Designing a minibinder for a Calothrix DUF2262 protein

How can a small protein grip a surface that mixes acidic side chains with greasy ones? Carboxylates cost energy to bury without a partner, while nonpolar groups favor a close-fitting cover. The DUF2262 domain-containing protein from Calothrix presents both, on a site made of strands and their neighboring loops and helices.

Target sequence: MNEQTIYDQILGELTWNDDDECWVSQVQFNLEHRVNITVDPEDDETGAIILMARQYFVKLQNQEEMHIRRCIAEELLANYNDNWNKGENISIHQFIDMIKLEDIVFYANGMIQLFYHDGDLFAGHCIVASIDGQGVYQGAALLS

Starting binder, 78 residues: MSEYMEQLRRLGEVVAEGDRRGGLDYDAALAIVPDPEELRDKLRIVKHAKQYMRRKGYRPKIVDAAPFDPADELQPLP

The two are predicted to dock like this:
Amino acid sequence: MNEQTIYDQILGELTWNDDDECWVSQVQFNLEHRVNITVDPEDDETGAIILMARQYFVKLQNQEEMHIRRCIAEELLANYNDNWNKGENISIHQFIDMIKLEDIVFYANGMIQLFYHDGDLFAGHCIVASIDGQGVYQGAALLS
Amino acid sequence: MSEYMEQLRRLGEVVAEGDRRGGLDYDAALAIVPDPEELRDKLRIVKHAKQYMRRKGYRPKIVDAAPFDPADELQPLP
């Protein structure tokens, strides 16, 4: 099919996915790993949404993702220790170190979702976290 | 689990049923998220969670709540 591509200095090569109606890319998040990026423009102007997503991504790289990772751990650690634990309880720092960010979705209204590999804490069930358009952490859950 | 994530889980169930029946039950969706604009936003969130699971090679399922039942098994795509 026709391939549309936008080159962004930070978000890399964004390719339009017709089926999902969104822009997708894969970029280096830090020295250790790459993440998948999705930008969902909906009905809004694509350039403005990509600019907003770029700015958010840089914030995530600088400190915001680690803050979110801690929020996730604070919410889910007890569930791990109570229901999924195969031995000794783990600390919040161990939880944080074991999960790995895989995907980020940027929405036109400023919301974002982050998807994490669970570090085998939850038998391969991935973790999703949501941040609203005002930047407020809304919660995390396991995907089945 | 937060009220926000519980709404997403319930919405995921409505979406999955709608996929099977060929259309979203909008009244059921509004019963979960009464504000139409908020509902529209959350439906897009459910859509992307389903797409994520598909890319991981699993059958798209409802966004789950914590606490999660440890006996639940991931269902690989056929």
């Amino acid at each position: 099919m026709n391939e549309q591509t936008i080159y962004d200095q930070i978000l890399g090569e964004l390719t339009w996915n017709d089926d999902d109606e969104c822009w997708v890319s894969q970029v280096q998040f830090n020295l250790e790993h790459r993440v998948n990026i999705t930008v969902d423009p909906e009905d809004d102007e694509t350039g403005a949404i990509i600019l907003m997503a770029r700015q958010y991504f840089v914030k995530l790289q600088n400190q915001e993702e680690m803050h979110i990772r801690r929020c996730i751990a604070e919410e889910l650690l007890a569930n791990y220790n109570d229901n999924w634990n195969k031995g000794e309880n783990i600390s919040i720092h161990q939880f944080i170190d074991m999960i790995k960010l895989e995907d980020i979705v940027f929405y036109a209204n400023g919301m974002i979702q982050l998807f994490y590999h669970d570090g085998d804490l939850f038998a391969g069930h991935c973790i999703v976290a949501s941040i609203d358009g005002q930047g407020v952490y809304q919660g995390a859950a396991l995907l089945s | 689990m937060s009220e926000y994530m519980e709404q997403l889980r319930r919405l995921g169930e409505v979406v999955a049923e709608g996929d099977r029946r060929g259309g979203l039950d909008y009244d059921a969706a509004l019963a979960i998220v009464p504000d139409p604009e908020e509902l529209r936003d959350k439906l897009r969130i459910v859509k992307h969670a389903k797409q994520y699971m598909r890319r991981k090679g699993y059958r798209p399922k409802i966004v789950d709540a914590a606490p999660f039942d440890p006996a639940d098994e991931l269902q690989p795509l056929p």

All structures and changes in binding here are computed predictions, and none has been measured. Each mutant is made from, and compared with, the incumbent, the best design so far. Mutations are always in the binder.

1. What does M53I+L74D do, changing the third helix and a loop near the C terminus? Prediction: The mutant is less likely to bind, by the model. I53 still meets target L143 and S144, as methionine does, but D74 gives up the leucine's hold on target G124, H125 and S144. The binder repositions, and its K61 and F68 also lose contacts. Replacing a nonpolar contact with a charge is a plausible cause, though M53I may contribute.

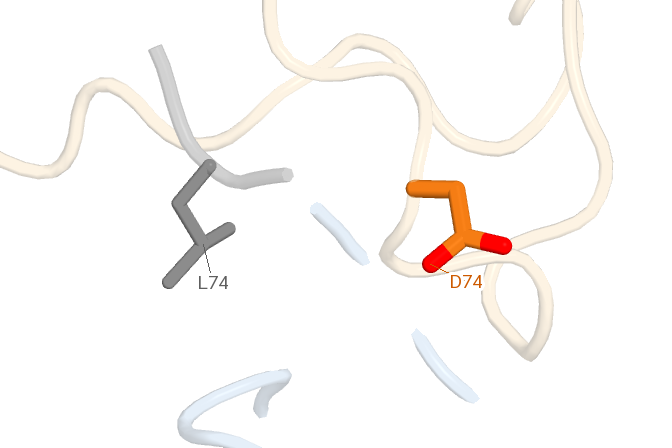
L74D, with the old binder laid onto the new pose and no target residue near enough to draw; in close-ups the old side chain is gray, the new one orange and target residues blue. In every panel, a dashed line is a polar contact in that particular model; the text counts only contacts that most of the models share.

2. How does Y4I+A66V fare, with branched side chains in the first helix and a loop? Prediction: By the model, binding becomes far less likely. Binder Y4 lies against target S130 and Q138, whereas isoleucine reaches only Q138. V66 loses the alanine's faint contact with target N79. The broad tyrosine ring may cover these strand residues better, but the two mutations are not separated.

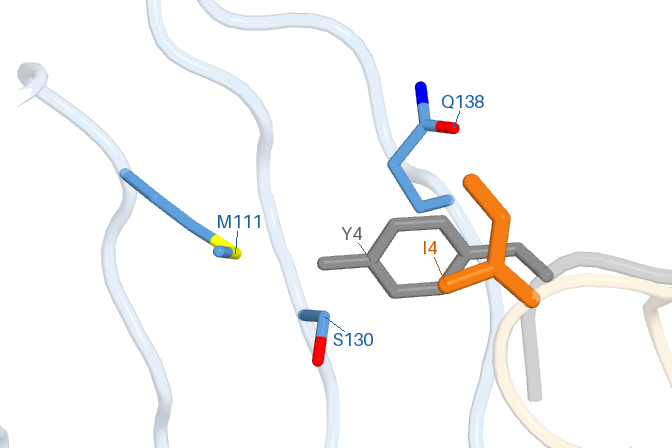
Y4I beside target M111, S130 and Q138.

3. What follows from R54H+D69P, which replaces two charged residues? Prediction: The model rates this mutant less likely to bind. In the third helix, H54 loses the arginine's salt bridge to target D20. Loop position 69 has no lasting contact either way, yet the binder moves and its K61 and L74 leave target S144. The missing bridge may matter, or proline may bend the loop unfavorably.

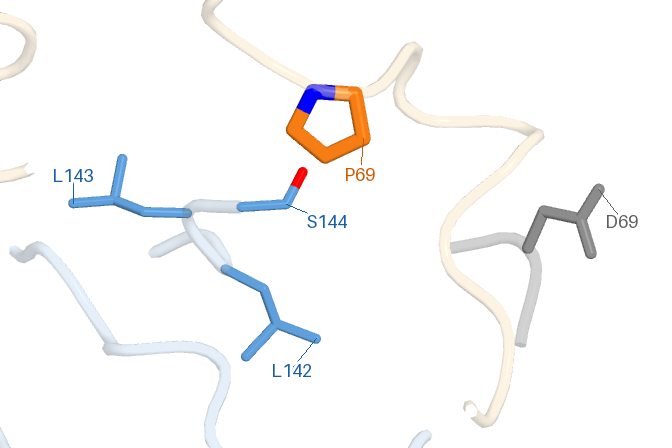
D69P near target L142, L143 and S144, with the old binder laid onto the new pose.

4. What about D41Y alone, in the third helix? Prediction: The modelled likelihood of binding is about the same, so the incumbent stays. Binder D41 sits near the like charge of target E42, but it also hydrogen-bonds to target N109 and touches M111. Tyrosine removes the repulsion and rests only against N109. The gain and the losses may cancel.

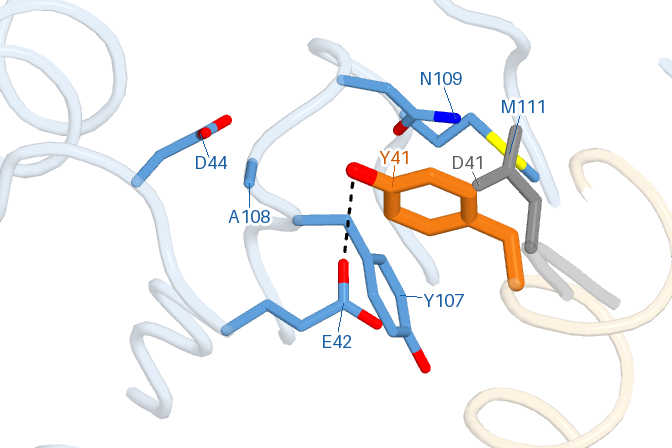
D41Y among target E42, Y107, N109 and M111.

5. How does R54A+F68M compare? Prediction: The model finds it about as likely to bind, and it is not kept. Alanine gives up the salt bridge to target D20, while M68 takes over the phenylalanine's loop contacts with target W84 and H125. Unless methionine compensates, that bridge appears dispensable, which casts more suspicion on the proline in mutant 3.

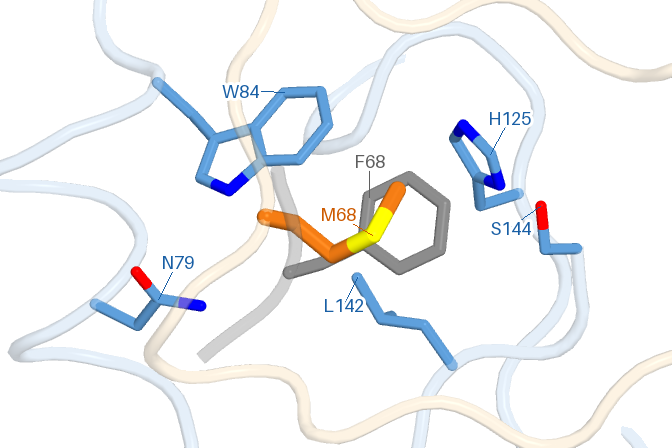
F68M beside target W84 and H125.

6. What happens with Y4N+R40Y, in the first and third helices? Prediction: This mutant is far less likely to bind, and the model cannot place it on the target with confidence. In the incumbent, Y4 covers target S130 and Q138, and R40 forms a salt bridge with target E42. Asparagine lacks the ring and tyrosine lacks the charge, but without a reliable structure the new contacts cannot be read.

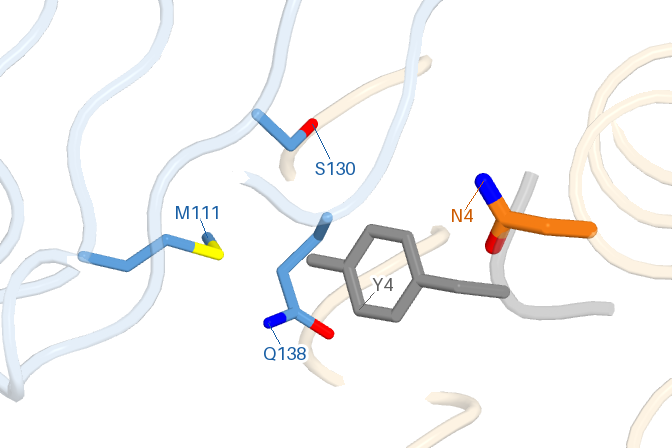
Y4N with target M111, S130 and Q138.

7. Y52M+F68M replaces two aromatic rings with methionine; what results? Prediction: The modelled chance of binding falls sharply. Binder Y52, in the third helix, hydrogen-bonds to target E102 and lies against D103, F115, C126 and L143. Methionine retains only D103 and F115. The binder settles differently, with M68 off the target. Since F68M is tolerated in mutant 5, Y52M is the likelier cause.

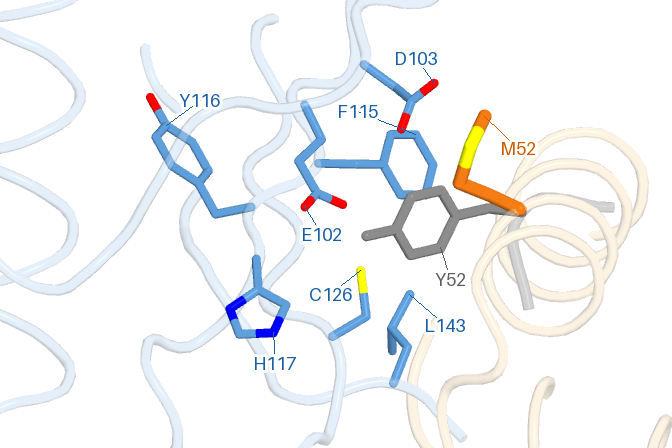
Y52M among target E102, D103, F115, C126 and L143.

8. What is the effect of K47Y, also in the third helix? Prediction: Binding is much less likely, by the model. The lysine rests against target D20 and hydrogen-bonds to its backbone, while tyrosine finds no stable partner. Contacts also change further off, with binder Y4 leaving target Q138 and binder Y52 leaving target L143. A flexible, positive side chain probably suits this acidic loop better than a ring.

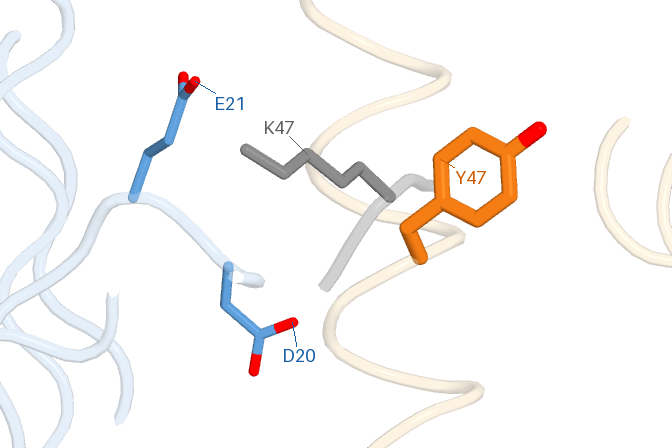
K47Y beside target D20 and E21.

9. What does Y52F+L74Y do, removing a hydroxyl at one site and adding a ring at another? Prediction: The model makes it less likely to bind. F52 keeps most of the tyrosine's neighbors but loses target L143 and the hydrogen bond to E102. Y74 abandons target G124, H125 and S144, and the binder shifts. Either mutation could be responsible, though neither aspartate nor tyrosine has reproduced the leucine's fit.

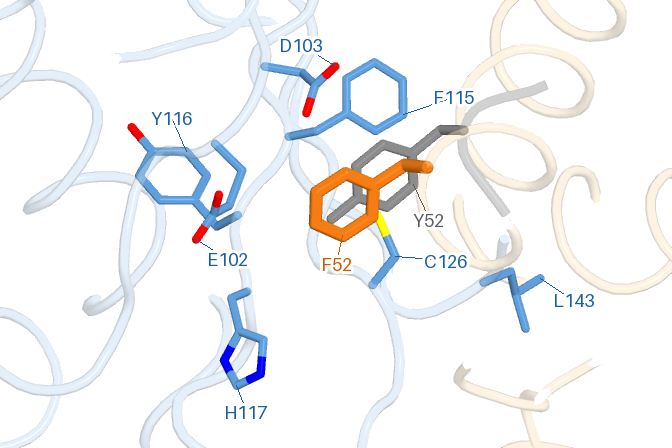
Y52F among target E102, D103, F115, C126 and L143.

10. How does the loop respond to F68L alone? Prediction: The mutant is more likely to bind, by the model, and becomes the incumbent. Leucine stays against target W84, though here it lets go of H125. Nearby, binder A65 gains contact with target N79 and a backbone hydrogen bond to W84. The smaller side chain may let this loop settle closer to the target's helix.

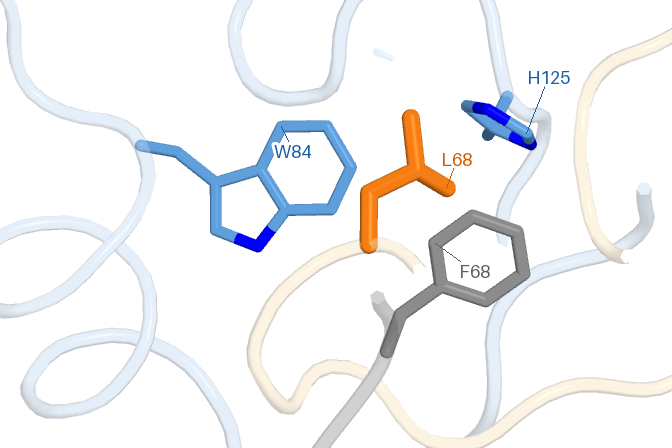
F68L beside target W84 and H125, with the old binder laid onto the new pose.

11. What comes of I62E, in the binder's strand? Prediction: Its modelled likelihood of binding drops. Isoleucine rests on target L143, whereas glutamate has no lasting contact. The binder moves, breaking the backbone hydrogen bonds from its K61 to target S144 and from its V63 to target L142. A nonpolar side chain here seems to help hold the two strands together.

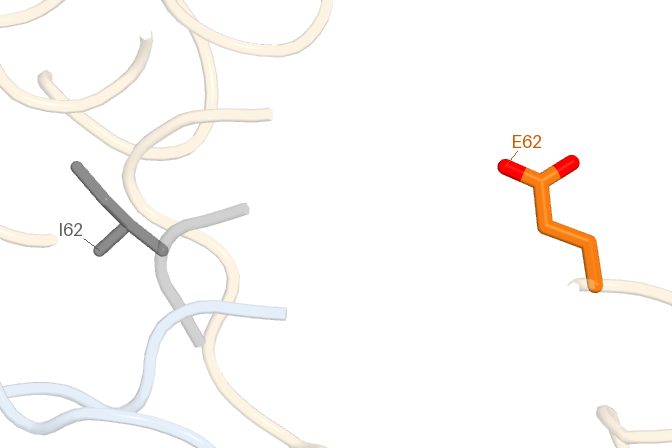
I62E, with the old binder laid onto the new pose and no target residue near enough to draw.

12. How does Y4I+L8F fare, with both mutations in the first helix? Prediction: The model judges binding far less likely. I4 again keeps target Q138 and loses S130, and F8 does not maintain even the leucine's light touch on S130. Every mutant lacking Y4 has done far worse, which points to the tyrosine, although each carries a second mutation.

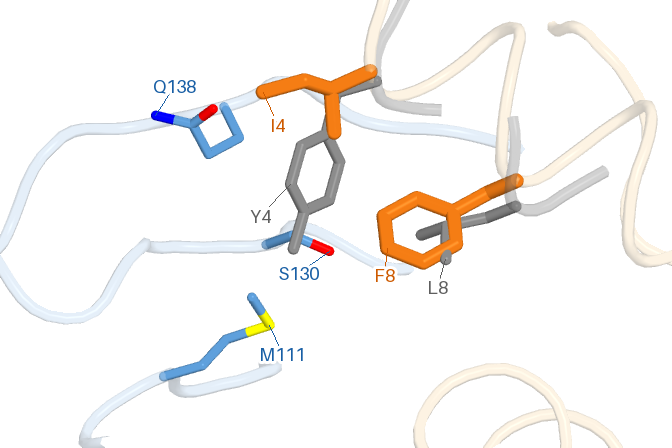
Y4I+L8F with target M111, S130 and Q138.

13. What does D41Y+I45A do, at positions a turn apart in the third helix? Prediction: Binding becomes more likely, by the model, and both mutations are carried forward. A45 gives up the isoleucine's packing against target Y107, M111 and Q113, making a backbone hydrogen bond to Q113 instead. The binder adjusts, and Y41 spreads over target Y107, A108, N109 and M111. Since D41Y alone is neutral in an earlier incumbent, alanine may be making room for the ring to lie down.

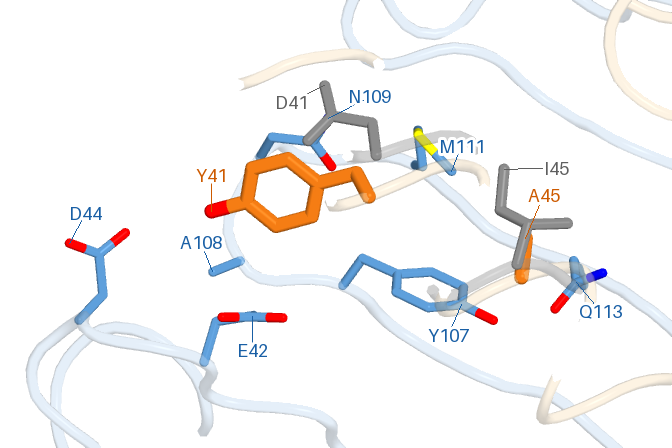
D41Y+I45A among target Y107, A108, N109, M111 and Q113.

14. What about Q51L+P60L, placing leucines in the third helix and the following loop? Prediction: The model finds this mutant more likely to bind, making it the new incumbent. L51 rests against target D20, which glutamine only brushes in the preceding design. L60 grazes target L143 and S144, where proline grazes only S144. Further away, binder M5 gains target V128, A129 and S130. Better overall seating may explain the result, but neither leucine can be credited alone.

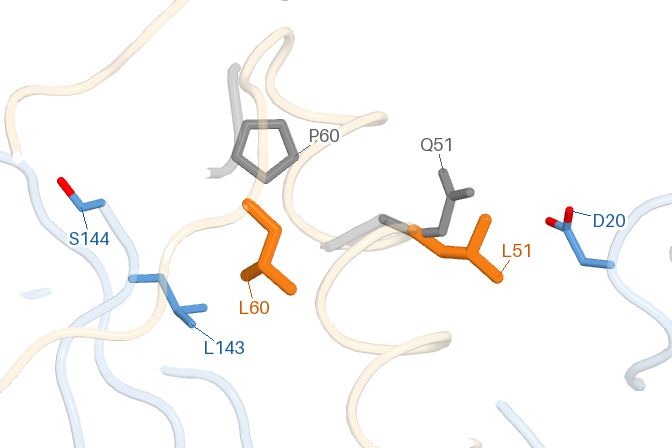
Q51L+P60L with target D20, L143 and S144.

15. How does Y41R+L68F compare? Prediction: The modelled chance of binding is essentially unchanged, and the incumbent stands. Y41 hydrogen-bonds to target E42 and covers Y107, N109 and M111, while arginine touches only N109. F68 keeps target W84 but loses H125, which leucine reaches in this incumbent. New contacts, including a salt bridge from binder R44 to target E21, may offset the losses. Leucine's advantage at 68 may thus depend on context.

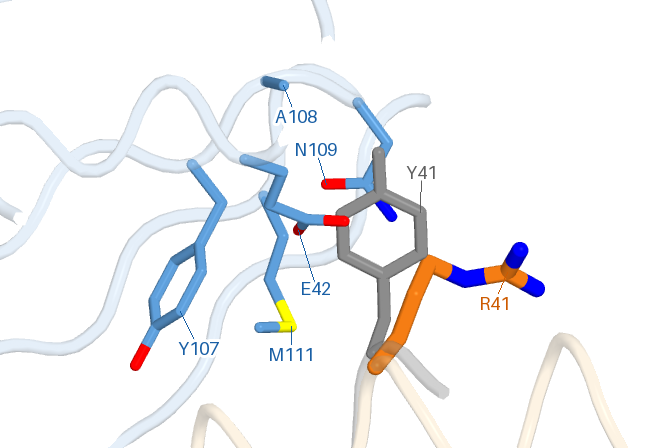
Y41R among target E42, Y107, N109 and M111.

16. What does V63Y do in the binder's strand? Prediction: By the model, it is about as likely to bind, and it is not adopted. Valine pairs its backbone with target L142 and lies against L142 and S144. Tyrosine instead hydrogen-bonds to target Q113 and meets V128, A141 and L143, while binder M5 loses target V128, A129 and S130. The ring seems to exchange one set of contacts for another.

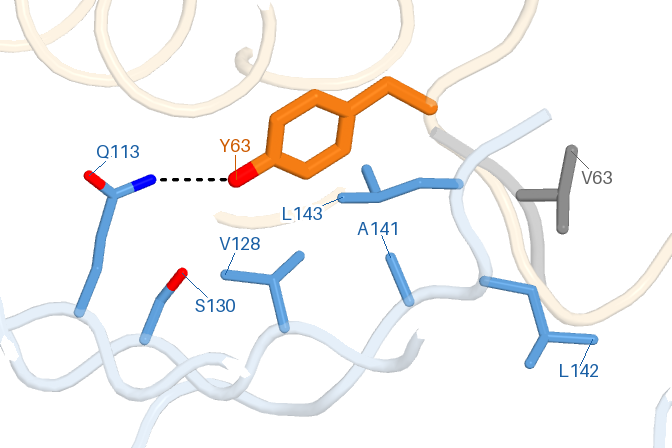
V63Y among target Q113, V128, A141, L142 and L143, with the old binder laid onto the new pose.

The best design overall is mutant 14, carrying D41Y+I45A+Q51L+P60L+F68L. By the model, it is far more likely to bind than the starting design, and its interface is predicted with confidence.

Final binder: MSEYMEQLRRLGEVVAEGDRRGGLDYDAALAIVPDPEELRYKLRAVKHAKLYMRRKGYRLKIVDAAPLDPADELQPLP

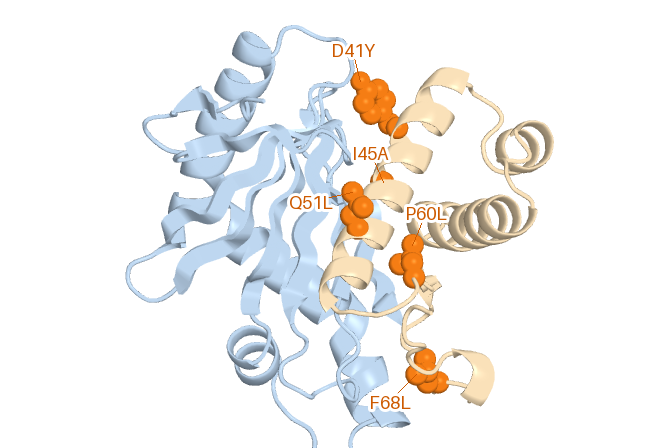
The whole final complex, with the target pale blue, the binder pale orange and side chains that differ from the start as orange spheres.

What does this target want from a binder? The predictions favor a helix that lays rings across the target's strands and offers positive charges to the surrounding acids. Binder Y52 combines packing near target F115 with a hydrogen bond to E102, and binder H48 meets target D40, V105 and Y107. Binder K47 holds the target's D20 loop, while binder R40, R44, R55 and K56 pair with target E42, D40, D103 and E102, respectively. The charge at binder position 54 seems less important. Tyrosine at 41 is favored together with alanine at 45, and leucines at 51 and 60 are favored as a pair.

Beyond that helix, the predictions favor binder Y4 and M5 over the strands around target S130 and Q138. They also favor nonpolar I62 in a binder strand paired with target L142 to S144, and loop leucines at 68 and 74 beside target W84 and H125. They argue most directly against tyrosine at binder position 47 and glutamate at 62. With less certainty, because those mutations come in pairs, they also argue against replacing binder Y4, Y52 or L74, or putting proline at 69.